The target is a DsrE family protein from Betaproteobacteria.

Target sequence: MFAAAGWFAHAWLFAVPELDPASAYVLANAPASIDSGHVLVHVSTGGQEALGRALDEVEDLLRAARREGRALEVEIVANRSGIDLLEARGAPVAKRIAALRARYANLSLVACGQTLRRLAAGGRKVDLLPGTRVAPSALDEVVDRLRSGWVYVRV

Starting minibinder sequence: DKTFEEQAKFFRQFPPARELSDADLLEFVRILKSSSDGEDFAKALAESGIPSFEKLPESLVKIAEEFL

Co-folded model of the target and the binder:
């Protein structure tokens, strides 16, 4: 469980209570647009509290852009246990995502195909939220978006 | 192939990956892509016989595990 909030002098995206350098390191090294108009949010950890925090970050990004009249596109890509974010029957998370997408047309959802195939091989078929795209893998999706100038954020 | 090269370029951005040759980094990504979980990944890295993998920084391995 995280014990501390991040410092705004180091940008919110680098605030990790357990100080996971790998996560912060990717954000620090990404060549980002000054306006940050395209953000890829990578969710690799499940559980209601972790998924709730991930959605808090996404909502904060969307609200700030709307408040400031800035163009923004947010895409969530989920893999590993983070795939539970995209489960249609995963209340209350599924209900929260539906509410966010009802308010924001600029939020898209991507599932890691590698994760889905692995779960299916183990006997679990994930019932994805409507409109969820399936990428070959989370890594493939991240690479594609970075090539297109998106900013990578891991939560 | 071309996709693995692009994935290796992504991982090259992390300073711990700068210790790997292009060929070793590409093999690192190939092993990652073929692994089921962190235990499989760690085992496959150890079994690869590639000397540079013997002292991989934990931080690089943890970054890569997020993409399993």

All structures and binding effects described here are predicted by computation, and none has been measured.

There is reason to expect that the binder mutation p.Ser59Ile weakens binding. Ser59, in helix 5, has no stable contact with the target, whereas isoleucine rests against target Pro21. Binder Phe67 also gains target Ala138, but backbone hydrogen bonds to target His42, Asn79 and Arg118 disappear. These losses may outweigh the added nonpolar contact, and the starting design remains the template.

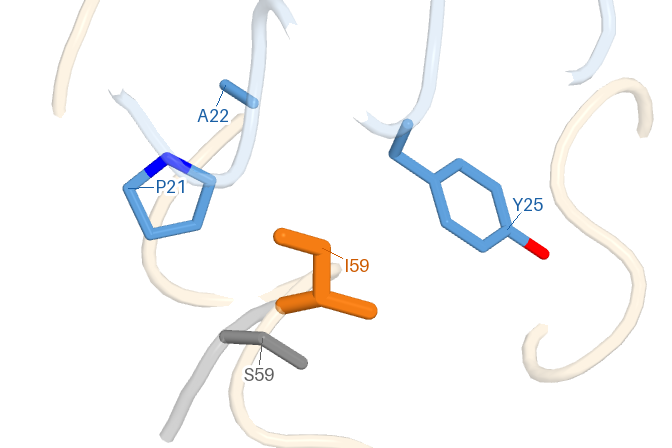
The p.Ser59Ile site, with the old side chain in gray, the new one in orange and target Pro21, Ala22 and Tyr25 in blue. Each close-up shows one of several predicted models, with close polar atoms joined by dashes; a bond that most other predictions lack is treated as absent in the text.

The variant carrying p.Leu68Tyr is predicted to bind about as well as the template. The binder's C-terminal leucine lies against target Arg80 and makes a backbone hydrogen bond to target Asn79. Tyrosine exchanges these for backbone bonds to target Thr115 and Arg118, while binder Ser35 loses its own bond to that arginine. The exchange appears roughly even, and the mutation is not kept.

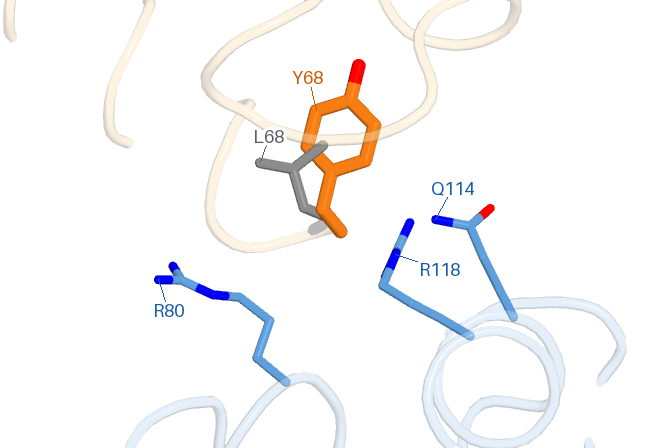
The p.Leu68Tyr site with target Arg80, Gln114 and Arg118.

For p.Pro15Lys, the prediction is a probable gain in binding. In helix 2, proline contacts target Tyr25, whereas lysine reaches target Val16. Binder Phe14 and Lys62 gain target Pro17 and Pro21, respectively, although packing against target Ala22 and Arg154 is lost. Replacing a rigid ring with a long, flexible side chain may let the binder settle along the target loop bearing Val16, Pro17 and Pro21. This variant becomes the template.

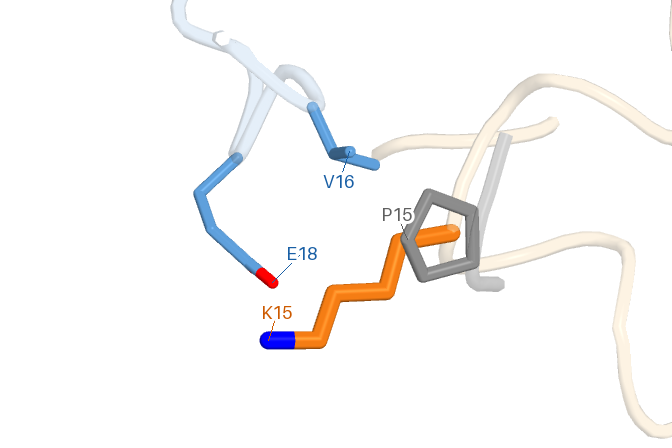
The p.Pro15Lys site with target Val16 and Glu18, the old binder superimposed on the new pose.

The mutation p.Leu32Val is expected to make binding weaker. Leu32, in helix 3, only grazes target Leu139. Valine packs against it, but the binder adopts a different pose. A shorter, beta-branched side chain is less suited to a helix and may make this contact only at the cost of rearranging the interface.

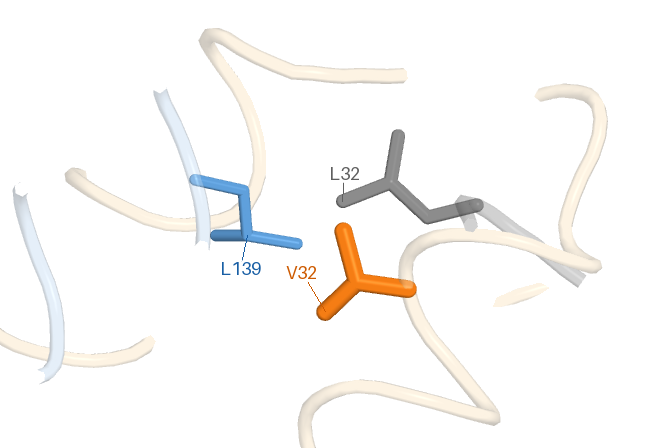
The p.Leu32Val site with target Leu139.

With p.Glu66Gln, the binder falls far below the template in predicted binding. Glu66, in helix 5, forms salt bridges with target Arg80 and Arg154. Glutamine is similar in size and preserves the hydrogen bonds to target Ser44 and Asn79, but its neutral amide forms neither bridge. Contacts with target Val16 and Pro17 also lapse. The negative charge beside the two arginines therefore seems to be what matters.

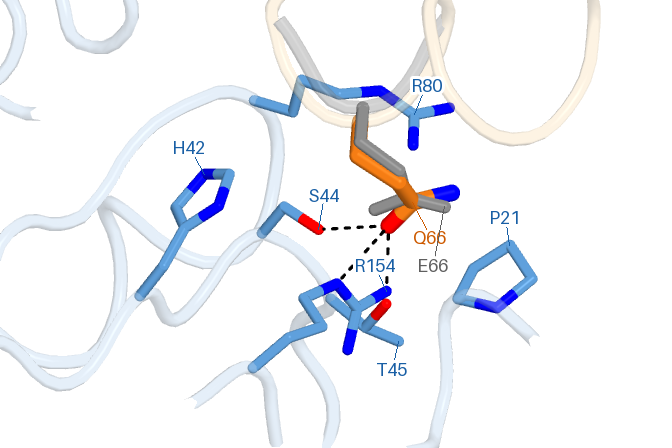
The p.Glu66Gln site with target Pro21, His42, Ser44, Thr45, Arg80 and Arg154.

The computed assessment of p.Lys62Tyr is that it probably gives a poorer binder. Lys62, in helix 5, lies against target Pro21, while tyrosine finds no lasting partner. Binder Phe10 and Phe14 both lose target Leu27, and Phe14 also loses target Pro17. The flexible lysine chain may fit against the target loop in a way that a stiff ring cannot.

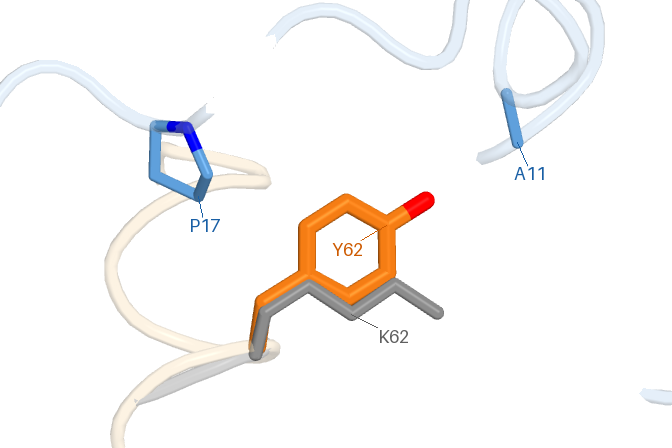
The p.Lys62Tyr site with target Ala11 and Pro17, the old binder superimposed on the new pose.

There are grounds to expect weaker binding from p.Phe14Tyr. From the loop after helix 1, binder Phe14 contacts target Pro17, Tyr25 and Leu27. Tyrosine leaves all three for target Leu19, and neighboring binder residues lose target Leu27 and Val16. The added hydroxyl is plausibly hard to accommodate in this largely nonpolar patch.

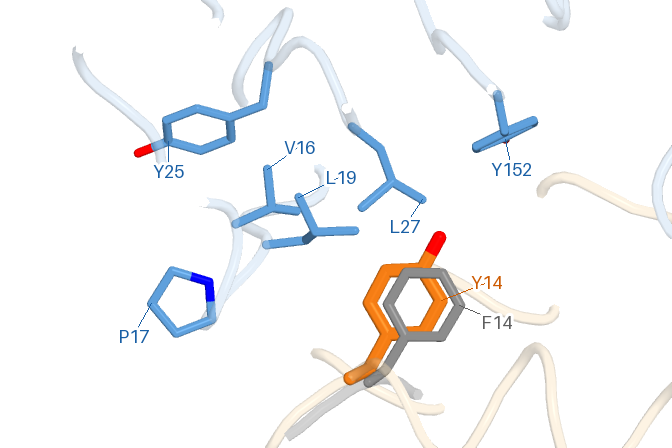
The p.Phe14Tyr site with target Val16, Pro17, Leu19, Tyr25, Leu27 and Tyr152.

A binder bearing p.Phe67Met underperforms the template by a wide margin in modelled binding. Phe67, in helix 5, sits among target His42, Leu139, Val142 and Tyr152. Methionine keeps most of these partners and adds a backbone hydrogen bond to target Asn79, but misses Val142. Contacts with target Val16 and Pro17 are lost too. Hydrophobicity alone appears insufficient at a site that may need the breadth of an aromatic ring.

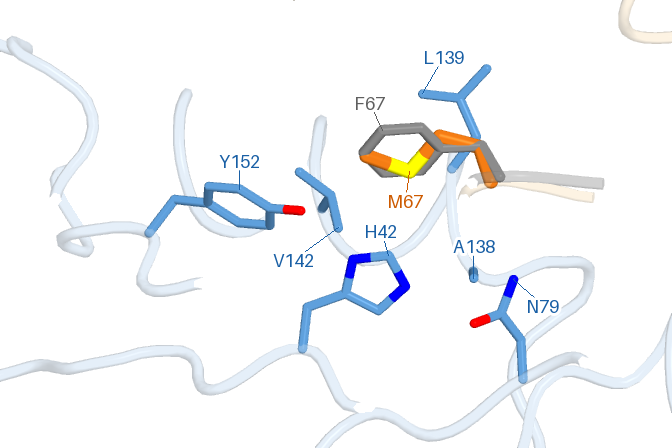
The p.Phe67Met site with target His42, Asn79, Ala138, Leu139, Val142 and Tyr152.

For p.Phe67Arg, the prediction points to a much worse binder. Phenylalanine has a defined seat beside target Leu139 and Val142, but the arginine variant cannot be placed reliably on the target, so its contacts are unknown. The cost of burying a charge among nonpolar side chains is a reasonable explanation.

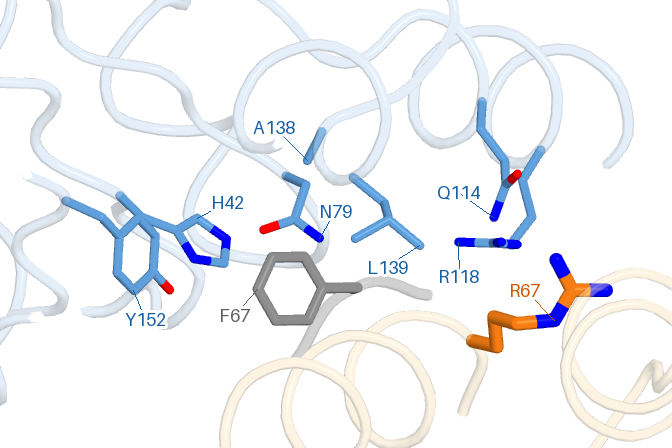
The p.Phe67Arg variant superimposed on the earlier design's pose, with target His42, Asn79, Gln114, Arg118, Ala138, Leu139 and Tyr152.

The mutation p.Leu68Trp is expected to weaken binding greatly. The terminal residue trades its backbone hydrogen bond to target Asn79 for bonds to target Thr115 and Arg118. Tyrosine makes the same trade without penalty in the starting design, so this alone is an unlikely cause. Here, binder Phe67 also loses target Tyr152 and gains target Ala138, suggesting that the bulky indole disturbs its neighbor.

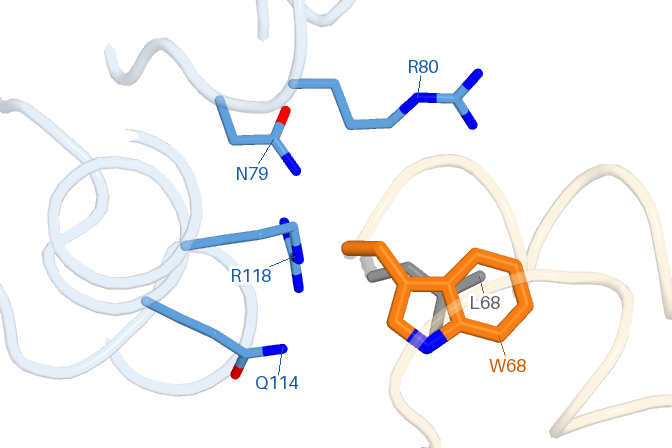
The p.Leu68Trp site with target Asn79, Arg80, Gln114 and Arg118.

The variant with p.Lys15Met is computed to bind less well than the template. Lysine contacts target Val16, whereas methionine makes no persistent contact. The pose shifts, packing against target Pro17 and Pro21 is lost, and binder Lys33 gives up a salt bridge to target Asp140. Since methionine is also long and flexible, lysine's charge may be part of its advantage.

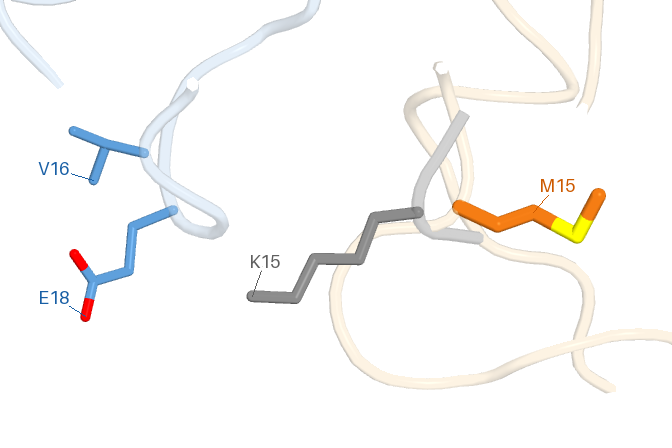
The p.Lys15Met site with target Val16 and Glu18.

Modelling marks p.Leu68Ala as a probable loss in binding. The terminal backbone hydrogen bond moves from target Asn79 to Arg118. Farther away, binder Phe14 loses target Tyr25, Lys15 loses target Val16 and Lys33 loses its bridge to target Asp140. Trimming the side chain to a methyl group may alter how the whole binder sits.

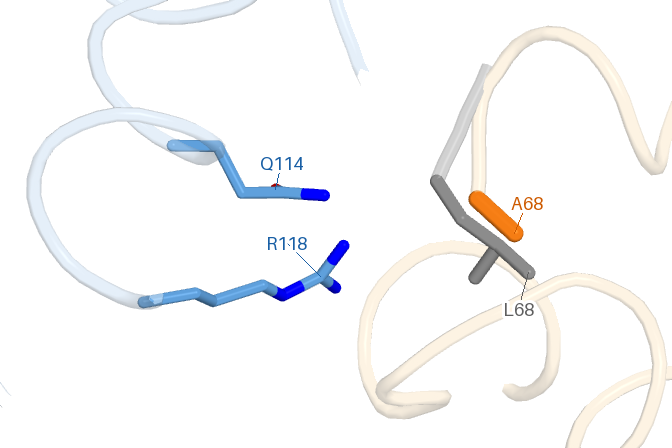
The p.Leu68Ala site with target Gln114 and Arg118.

There is reason to expect that p.Gln7Tyr strengthens binding. Gln7, in helix 1, touches target Leu139 and hydrogen-bonds to target Asp140. Tyrosine retains both interactions and extends to Val143 on the same target helix. Binder Phe10 gains target Tyr152, although Leu68 loses its backbone bond to target Asn79. The ring probably covers more nonpolar surface while its hydroxyl preserves the polar link. This variant, which also carries p.Pro15Lys, becomes the template.

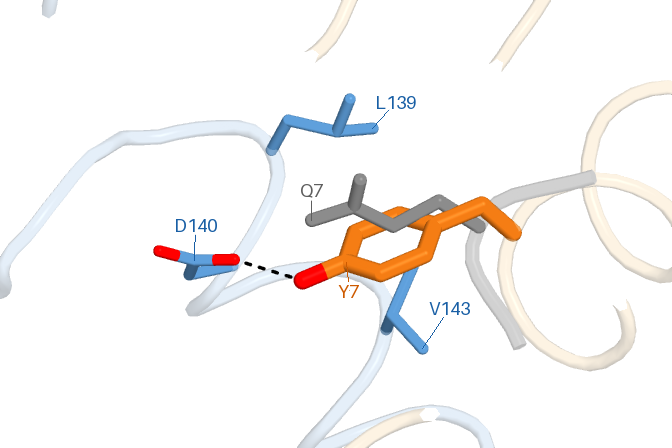
The p.Gln7Tyr site with target Leu139, Asp140 and Val143.

Carrying p.Glu6Pro, the binder roughly matches the template in predicted binding. Glu6, in helix 1, both lies against target Arg147 and forms a salt bridge with it. Proline keeps only the packing, and binder Lys2 no longer packs against target Asp140, Val143 and Asp144. These interactions seem to contribute little, and proline is often tolerated near the start of a helix. The template keeps Glu6.

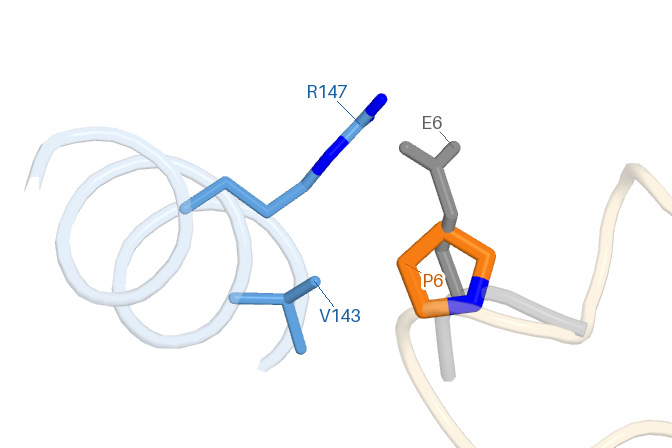
The p.Glu6Pro site with target Val143 and Arg147.

For p.Leu68Met, the computed outcome is probably weaker binding. In this template, leucine and methionine both make a backbone hydrogen bond to target Arg118. The only loss is the packing of binder Lys2 against target Arg147, so the contacts offer no clear explanation.

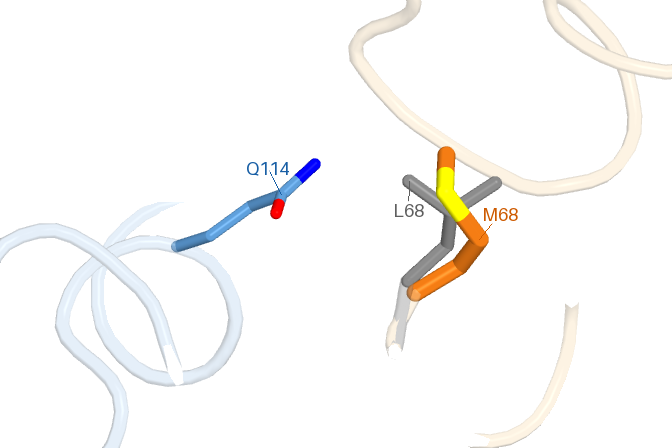
The p.Leu68Met site with target Gln114, the old binder superimposed on the new pose.

The mutation p.Phe10Trp is expected to make binding far weaker. Phe10, in helix 1, fits among target Leu27, Leu139, Val142, Leu146 and Tyr152. Tryptophan keeps the partners on the target helix and adds Val143, but loses the strand residues Leu27 and Tyr152. Binder Gln13 and Phe14 also part from target Leu27. The larger ring appears unable to engage helix and strands together.

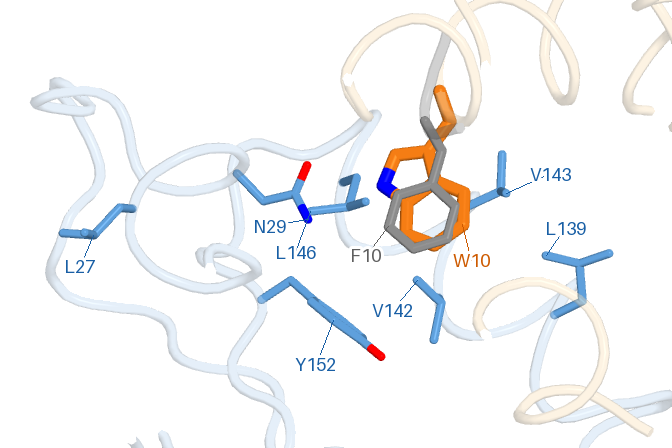
The p.Phe10Trp site with target Leu27, Asn29, Leu139, Val142, Val143, Leu146 and Tyr152.

The variant bearing p.Phe11His falls far short of the template in modelled binding. Phe11, also in helix 1, rests on target Leu139. Histidine holds no stable contact, and the binder takes up a different pose. The smaller, more polar ring probably disrupts a hydrophobic cluster that helps orient the binder.

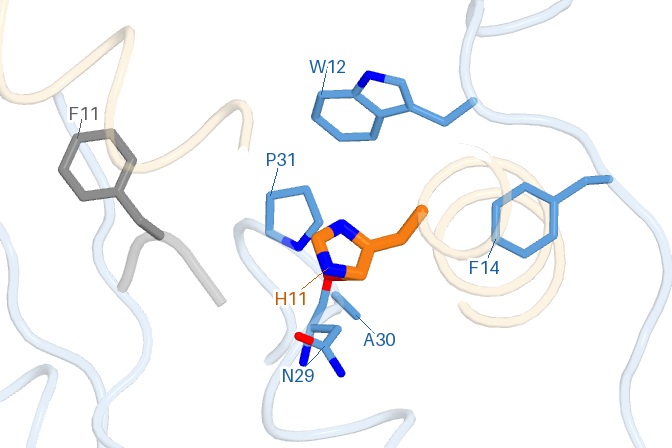
The p.Phe11His site with target Trp12, Phe14, Asn29, Ala30 and Pro31, the old binder superimposed on the new pose.

Applied to the current template, p.Leu68Tyr is predicted to be a likely setback for binding. Tyrosine keeps leucine's backbone hydrogen bond to target Arg118, but the pose shifts. Binder Leu32 loses target Leu139, and binder Ser35 and Ser36 lose backbone bonds to target Gln114. The same mutation is about neutral in the starting design, so its effect seems to depend on the surrounding contacts.

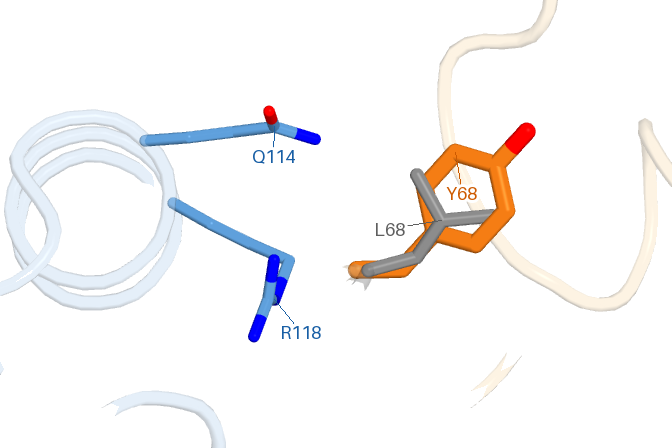
The p.Leu68Tyr site with target Gln114 and Arg118.

There are grounds to expect that p.Tyr7Trp reduces binding. Like tyrosine, tryptophan contacts target Leu139 and Val143 and hydrogen-bonds to target Asp140, against which it also packs. Binder Lys2 loses packing against target Asp140, Val143 and Asp144, but the same loss is tolerated with p.Glu6Pro. The contacts thus leave the result unexplained, and Tyr7 is retained.

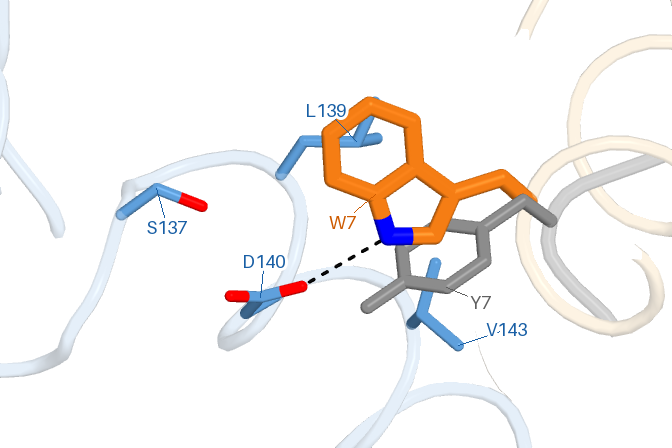
The p.Tyr7Trp site with target Ser137, Leu139, Asp140 and Val143.

The best design overall combines p.Gln7Tyr and p.Pro15Lys. It is predicted to bind far better than the starting design, and its interface is modelled with confidence.

Final sequence: DKTFEEYAKFFRQFKPARELSDADLLEFVRILKSSSDGEDFAKALAESGIPSFEKLPESLVKIAEEFL

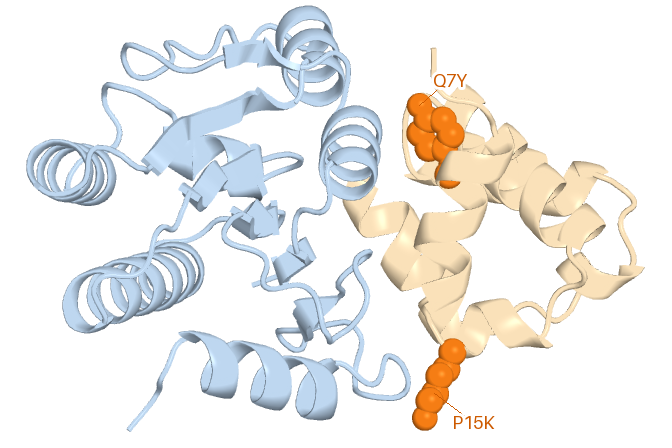
The final complex, with the target in pale blue, the binder in pale orange and the side chains introduced by p.Gln7Tyr and p.Pro15Lys as orange spheres.

The predictions favor a binder that covers the nonpolar face of the target helix bearing Leu139, Val142, Val143 and Leu146, together with target strand residues Tyr25, Leu27, His42 and Tyr152. Phenylalanines at binder positions 10, 11, 14 and 67 carry this interface, supported by Leu32. Tyrosine at position 7 adds coverage while hydrogen-bonding to target Asp140.

Around this core, the predictions favor a negative charge at binder position 66, which pairs with target Arg154, and lysines at 15 and 62 along the target loop from Val16 to Pro21. In the final model, binder Lys15 also forms a salt bridge with target Glu18. Position 6 tolerates proline, whereas no tested replacement improves on leucine at 68. The changes most strongly disfavored are removing the charge at 66 or the aromatic ring at 67, placing histidine at 11, and introducing tryptophan at 10 or 68. An added contact is not enough in itself, as isoleucine at 59, valine at 32 and tryptophan at 7 each gain one yet lower predicted binding.